# Designing a nanobody against a DUF4382 domain-containing protein from Algoriphagus

Target, numbered sequentially from its first residue: MLLLACSAVAWSCNEFDSSPKALVNVLLIDAPAQWDSVIVEIQGIELEFVPNGREGEIQKIFLPYEPGDKQVDVSQLVGGTALPVARSEMQLGQITGITLRLGPGNSLFLDEDRYPLELPGGKTDYFQALDIDLESGISYDLVLDFDLEKSIQVTSPNPLILDFNPTISAYSGIGRGDLTGTTSPTDLRPVIYAIRNVDSVSTHVNTSGNFLFRLDPGNYTIYIDPKDIEYSDTLFNVEIKTGKTTPLDRITLTKK

Starting nanobody, numbered the same way: QVQLAESGGGLVQAGGSLRLSCAASGRGFRTLLMGWFRQAPGKERDFVAGILLPKDFSYYADSVKGRFTITRDNYKNTLYLQMDSLKPEDTAVYYCKGIFIHREYDTELDVWGQGTLVTVSS

Predicted structure:
Amino acid sequence: MLLLACSAVAWSCNEFDSSPKALVNVLLIDAPAQWDSVIVEIQGIELEFVPNGREGEIQKIFLPYEPGDKQVDVSQLVGGTALPVARSEMQLGQITGITLRLGPGNSLFLDEDRYPLELPGGKTDYFQALDIDLESGISYDLVLDFDLEKSIQVTSPNPLILDFNPTISAYSGIGRGDLTGTTSPTDLRPVIYAIRNVDSVSTHVNTSGNFLFRLDPGNYTIYIDPKDIEYSDTLFNVEIKTGKTTPLDRITLTKK
Amino acid sequence: QVQLAESGGGLVQAGGSLRLSCAASGRGFRTLLMGWFRQAPGKERDFVAGILLPKDFSYYADSVKGRFTITRDNYKNTLYLQMDSLKPEDTAVYYCKGIFIHREYDTELDVWGQGTLVTVSS
């Protein structure tokens, strides 16, 4: 409409992109283990994207992790804490995949000792398929979950020898449901497992006893290991529904 | 490291029974979960039965409830699947799976067995 006023400079009238866009945030979270810290070097995120009207044309968009120190303590990304690792305004279309690109500077700290974590075969790229349709005016949170308990394997306990096999999952927060809860007493550090079939994901509580899962919809068995021989473990079932938060009543861990 | 070894597969007539075994070996780990999956030719691997070891809590796919029983011999570190009232649709390679937790560091190890073939003839 007003672009006709730019017709005498016709090529300049199209310089401002007014097409609808979506905001995409990529957030990193973790499932902690009993390490003092786990440092990973994050190079960035690569998105696979198919714009509307370009069926079959996959674009790869690399979003570098911009902080100067690319080394991140991922073991602290629990209890609702997430690290923004990328942010992009994108044309409408479909995100079909996400790749986390790691660098070589990975390490684990335990009892004042540093243990290097070597990428298996030097592999830097960890791809996960996605199916996310981008609609105008919506902000999308894509979550990368770095599963430390599955990523790090102890091959020898004395001397301590570790294998590092990065295990991540990726999802849109829209396609999942949240499970929230609080355990007491707060001086315990239980591990909470969400179990379906013969699969598990785990998390720990924060210092206030709070935990959060983001799970695919379905029925889960929740198993709580109190990590203290004087306390009883706990088992119960829960249903997770897309787009809903399931808040649990406070879970009081009891002595045997 | 943890290793799983299945046994007990074979050929059986419809209505018959088989017992599958899955022996777990390895040190330094406790068992969180064990169970069975099956894969018919050309199909995806399907869940059959599982057990949460700390609570001795067993659970089953709907298609096998009442016919299959999962148990564990803690002394022998062996998981069993008793399969009764077998049907031709139960024909598949049966796989044992275990989820093991390092006793000291809580790292998680997912382990599959190599599979054992069960054929149910009519």

Every structure and every binding effect described here was computed, and none was measured at the bench.

## 1. E to L at position 108

The first mutant changed one residue in CDR3, the nanobody's third binding loop, and was predicted to bind worse than the starting design, which stayed on as the template. E108 had paired its negative charge with the target's K150 and hydrogen-bonded to S200. L108 kept the backbone-to-backbone hydrogen bond with E149 and gained contact with Y193, but an uncharged side chain could do neither of E108's polar jobs. That loss probably outweighed the new greasy contact in this template.

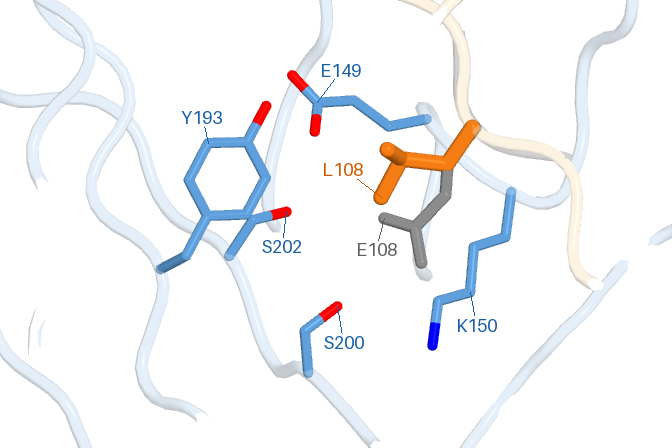
Close-up of E to L at position 108, with target residues E149, K150, Y193, S200 and S202. These views use one predicted model apiece and draw its polar contacts as dashes; the discussion ignores those that don't recur across predictions.

## 2. Y to F at position 105

This CDR3 substitution left predicted affinity about where it was, so the template did not change. Y105 sat against the target's W35, V154 and L160. F105 held all three and also touched P157. The two side chains differ only by a hydroxyl, and Y105's had made no listed hydrogen bond, which may be why so little changed.

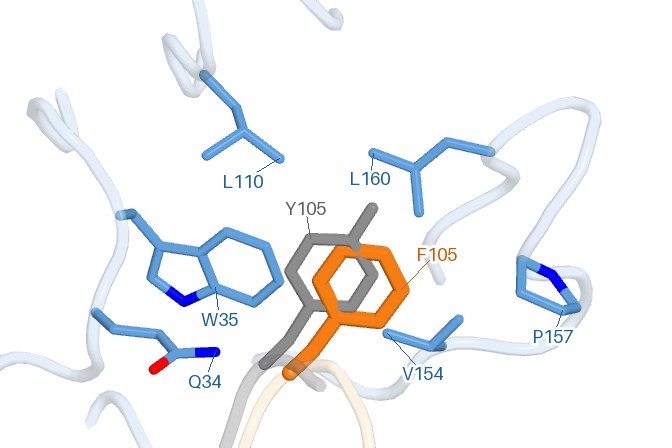
Close-up of Y to F at position 105, with target residues Q34, W35, L110, V154, P157 and L160.

## 3. L to W at position 33, with G to R at position 35

Both residues lie in CDR1, and the double mutant was far less likely to bind, by the model. The template was kept. L33 had rested on the target's I195 and V198, while G35 only grazed V198. With W33 and R35 in place, the model could not settle on a trustworthy arrangement of the two proteins. Both new side chains are much larger, so crowding is a reasonable suspicion, though the pair cannot say which one did the harm.

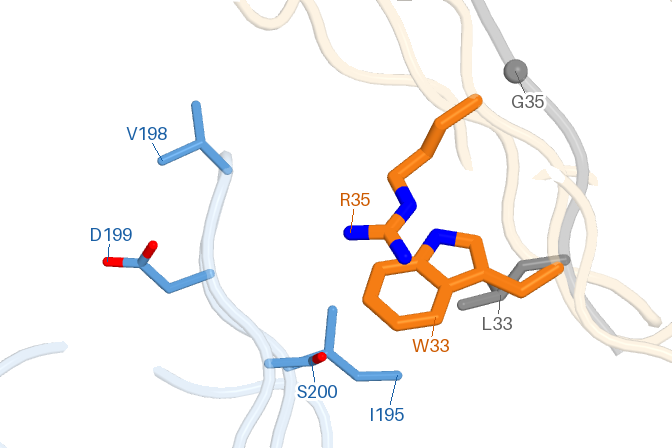
Close-up of L to W at position 33 and G to R at position 35, with target residues I195, V198, D199 and S200.

## 4. G to E at position 35, with I to M at position 99

Predicted affinity fell sharply for this mutant, which joined a CDR1 substitution to one in CDR3, and the template stood. In the template, G35 came just within reach of V198, and I99 packed against that same valine. No reliable placement emerged for the mutant, so its contacts cannot be read. E35 brought both bulk and a negative charge to a spot beside a greasy residue, a likely problem, but M99 may have contributed.

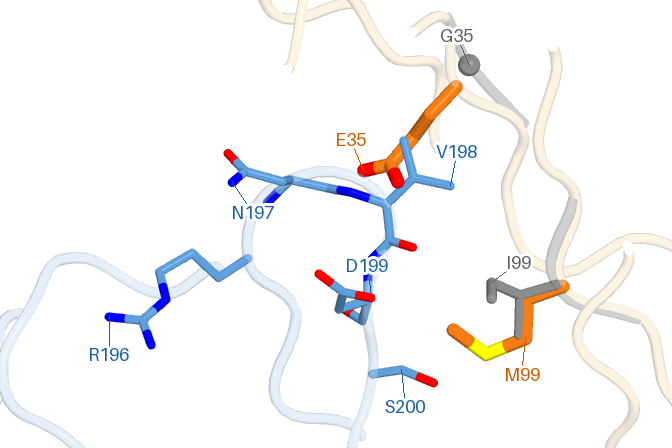
Close-up of G to E at position 35 and I to M at position 99, laid onto the earlier design's pose, with target residues R196, N197, V198, D199 and S200.

## 5. L to F at position 33, with G to N at position 50

This pairing of CDR1 and CDR2 substitutions was predicted to bind far worse, and the template was retained. L33 had covered I195 and V198, and G50 lay at the edge of contact with V198. The computed complex was again too uncertain to interpret. F33 is bulkier than leucine and N50 adds a polar side chain where there had been none, so lack of room is a plausible explanation for either or both.

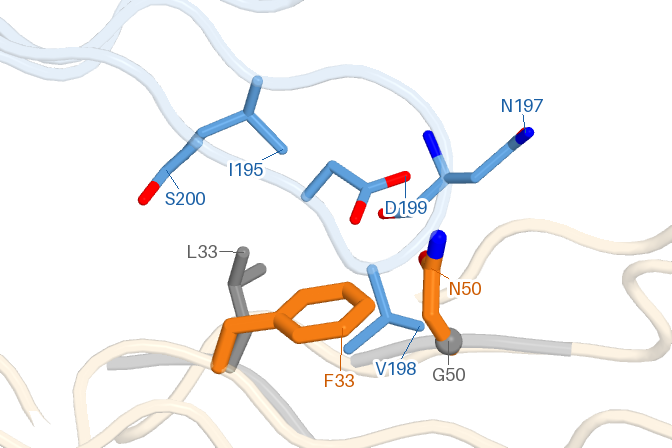
Close-up of L to F at position 33 and G to N at position 50, laid onto the earlier design's pose, with target residues I195, N197, V198, D199 and S200.

## 6. G to L at position 35, with G to I at position 50

Replacing these two glycines, one in CDR1 and one in CDR2, made the nanobody far less likely to bind, by the model. The template held its place. Both glycines had skimmed V198. Both replacements were greasy, which should suit a valine, yet the model lost confidence in the complex. That points to size rather than polarity as the likelier trouble, without separating the two positions.

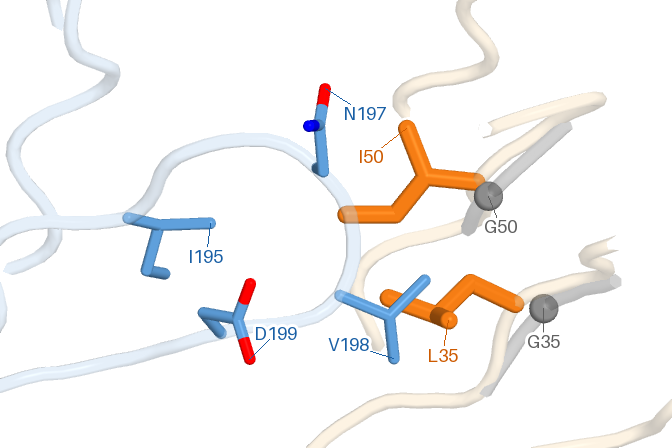
Close-up of G to L at position 35 and G to I at position 50, laid onto the earlier design's pose, with target residues I195, N197, V198 and D199.

## 7. L to V at position 33

Predicted affinity rose with this single CDR1 substitution, and the mutant became the new template. V33 still packed on I195 and V198, just as L33 had. Nearby, L32 now reached I195, I99 touched S200, and E108 hydrogen-bonded to S202, while T107 let go of I152. A slightly smaller greasy side chain may simply have fitted better against the same two residues.

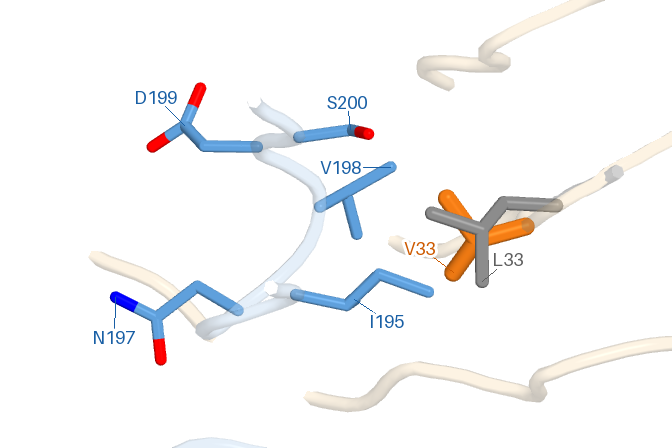
Close-up of L to V at position 33, with target residues I195, N197, V198, D199 and S200.

## 8. L to N at position 32, with I to L at position 99

Here the model predicted much weaker binding, so the V33 template went forward unchanged. L32, in CDR1, had packed on Y193, I195 and Y223; I99, in CDR3, had touched V198, D199 and S200. The mutant gave no dependable pose. N32 put a polar side chain where a greasy one had met two aromatic rings and an isoleucine, a probable cost, although L99 was changed at the same time.

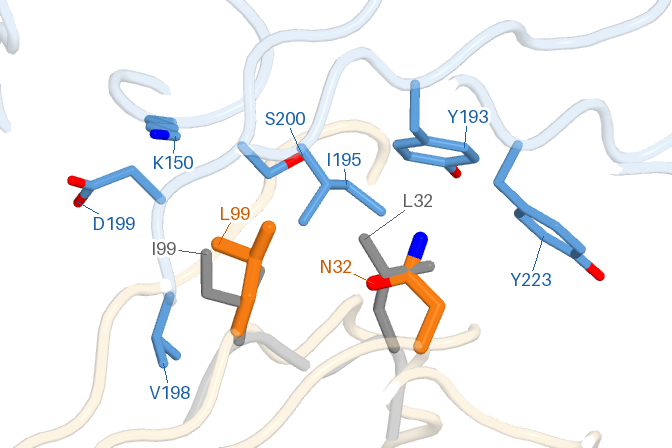
Close-up of L to N at position 32 and I to L at position 99, laid onto the earlier design's pose, with target residues K150, Y193, I195, V198, D199, S200 and Y223.

## 9. F to Y at position 57, with G to K at position 98

This CDR2 and CDR3 double mutant was predicted to bind far worse and left the template as it was. F57 had packed on L235, but Y57 managed only marginal contact with T221 and N237. G98 had brushed V198, and K98 found no lasting partner. Elsewhere, the nanobody's D106 drew near the target's D225, and E108 near D147 and E149, placing negative charges close together. The losses fit the prediction, but cannot be divided between the substitutions.

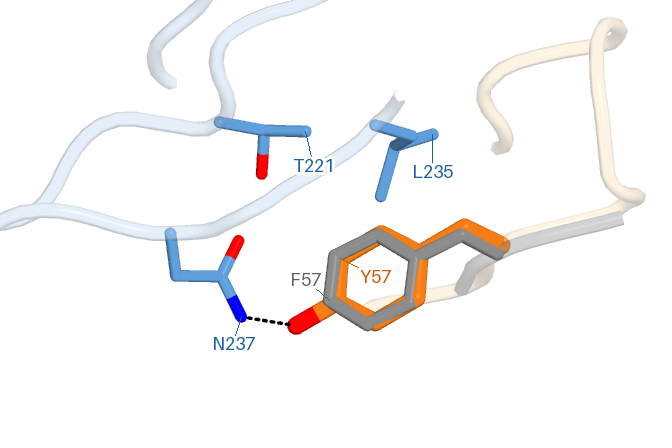
Close-up of F to Y at position 57, with target residues T221, L235 and N237.

## 10. F to Y at position 29, with I to V at position 99

The next mutant, changed in CDR1 and CDR3, was more likely to bind, by the model, and replaced the template. F29 had made no steady contact with the target, whereas the side chain of Y29 hydrogen-bonded to the backbone of V154. V99 kept S200 but gave up V198 and D199. T107 regained I152, and L109 met Q153. The new hydrogen bond is one plausible source of the gain, though the trial did not test it apart from V99.

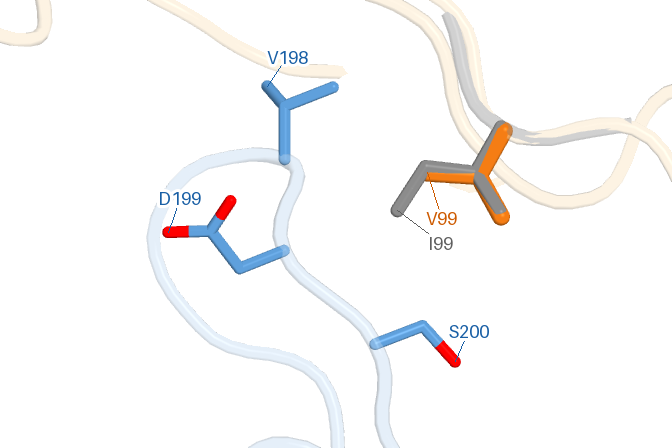
Close-up of I to V at position 99, with target residues V198, D199 and S200.

## 11. G to L at position 50, with K to R at position 97

Predicted affinity dropped steeply for this CDR2 and CDR3 combination, and the template remained. K97 had been busy: a salt bridge with D199, a hydrogen bond to the backbone of V198, and packing on V198. G50 lay beside the same valine. No confident complex came back. Arginine keeps the positive charge, so charge alone does not explain the failure; added bulk at either position might.

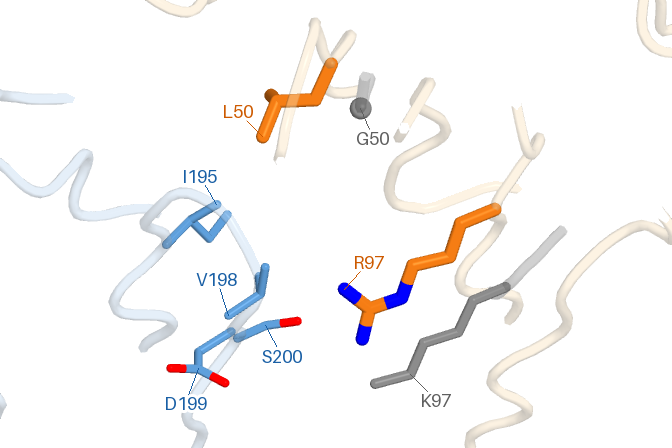
Close-up of G to L at position 50 and K to R at position 97, with target residues I195, V198, D199 and S200.

## 12. E to L at position 108, with D to A at position 110

With these two CDR3 substitutions the mutant was predicted to bind worse, and it was set aside. L108 gained Y193 and V201 but lost E108's hydrogen bonds to S200 and S202. A110 lost all steady contact, including D110's salt bridge with K150. Removing two negative charges near that lysine may have hurt, but the shares remain unknown.

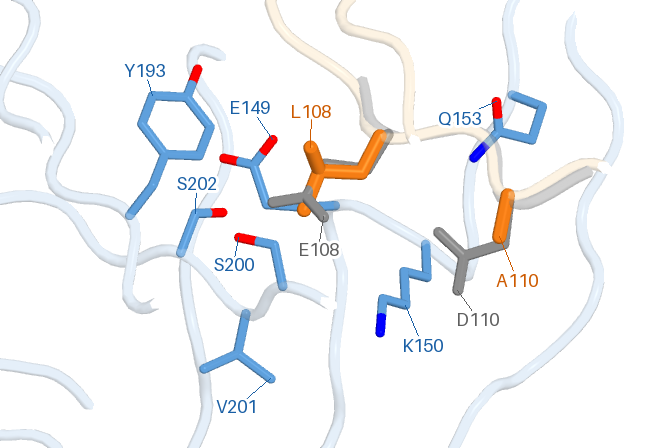
Close-up of E to L at position 108 and D to A at position 110, with target residues E149, K150, Q153, Y193, S200, V201 and S202.

## 13. K to Y at position 97, with E to I at position 104

This CDR3 double mutant was far less likely to bind, by the model, so the template survived. Y97 still packed on V198 but lost both the salt bridge with D199 and the hydrogen bond to V198's backbone. E104 had packed on P157, which I104 scarcely reached. Tyrosine cannot replace lysine's positive charge, a likely part of the damage, with I104's share unresolved.

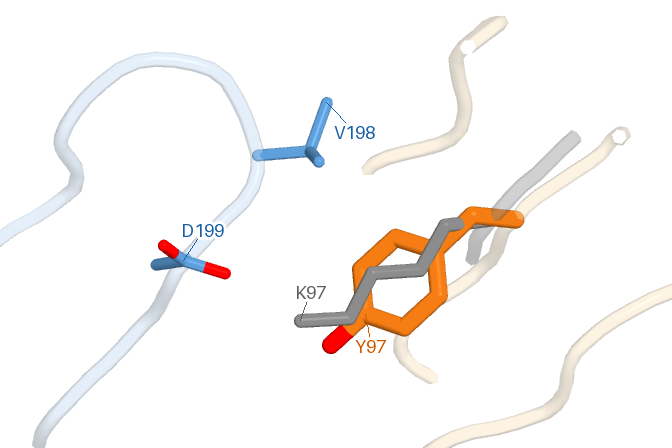
Close-up of K to Y at position 97, with target residues V198 and D199.

## 14. I to V at position 101, with E to L at position 108

Predicted affinity rose for this CDR3 pair, and the mutant became the template. V101 kept I101's contact with Y193. L108 again exchanged hydrogen bonds to S200 and S202 for packing on Y193 and V201, while D110 still bridged to K150. The same leucine had accompanied a decline in two earlier mutants, so its value seems to depend on its surroundings. The contacts do not show why this combination succeeded.

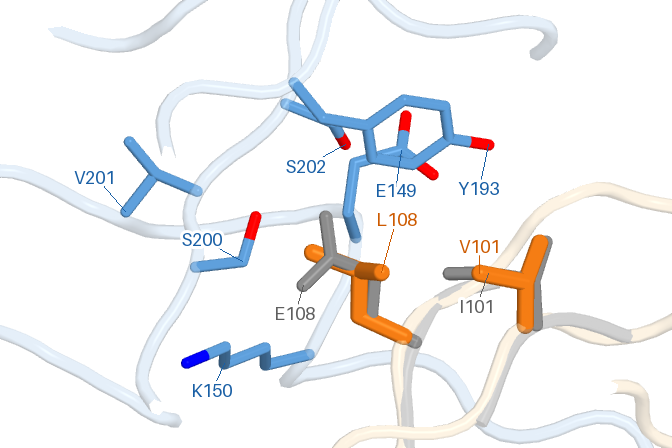
Close-up of I to V at position 101 and E to L at position 108, with target residues E149, K150, Y193, S200, V201 and S202.

## 15. V to A at position 33, with Y to F at position 105

This CDR1 and CDR3 double mutant was predicted to bind far worse, and the template was not replaced. A33 kept V198 but lost I195. F105 retained its packing on W35, V154, P157 and L160, though the backbone hydrogen bond from position 105 to Q34 disappeared. Since Y to F alone had been nearly neutral in the starting design, the smaller A33 is the likelier culprit, but the template had changed since then.

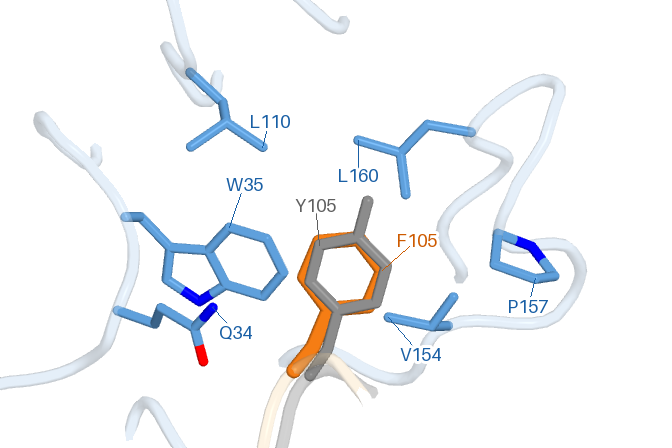
Close-up of Y to F at position 105, with target residues Q34, W35, L110, V154, P157 and L160.

## The best design

The best design was the mutant from trial 14, carrying Y29, V33, V99, V101 and L108. It was predicted to bind far better than the starting nanobody, with a confidently modelled interface.

Final nanobody: QVQLAESGGGLVQAGGSLRLSCAASGRGYRTLVMGWFRQAPGKERDFVAGILLPKDFSYYADSVKGRFTITRDNYKNTLYLQMDSLKPEDTAVYYCKGVFVHREYDTLLDVWGQGTLVTVSS

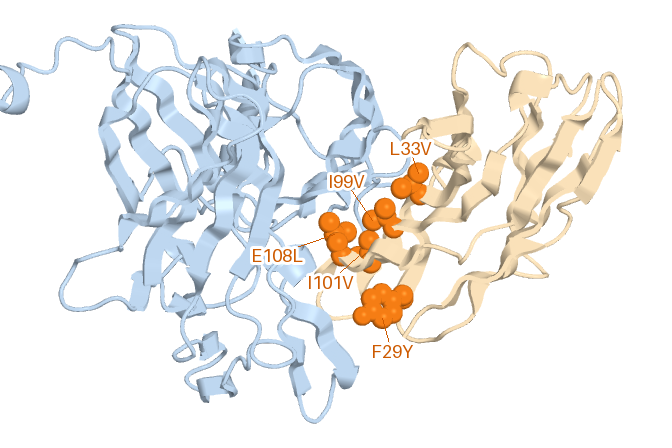
The whole final complex, with the target in pale blue, the nanobody in pale orange, and side chains that differ from the start shown as orange spheres.

## What this target wants from a binder

The predictions favor a compact, greasy side chain at position 33, facing I195 and V198. Valine did better than leucine there; tryptophan, phenylalanine and alanine all appeared in much poorer mutants, always beside a second substitution. Glycine looks safest at 35 and 50, near V198, since every larger replacement tried came with a steep predicted loss, though never alone.

K97 is worth keeping for its links to D199 and V198, and L32 for its greasy contact with Y193, I195 and Y223. An aromatic residue at 105 suits the pocket of W35, V154, P157 and L160. Y29 and V99 are favored as a pair, as are V101 and L108. Leucine at 108 should not be assumed to help by itself, and D110, which pairs with K150, is best left in place when it is used. Above all, the predictions advise against bulk beside V198 and against giving up the charge pairing with D199.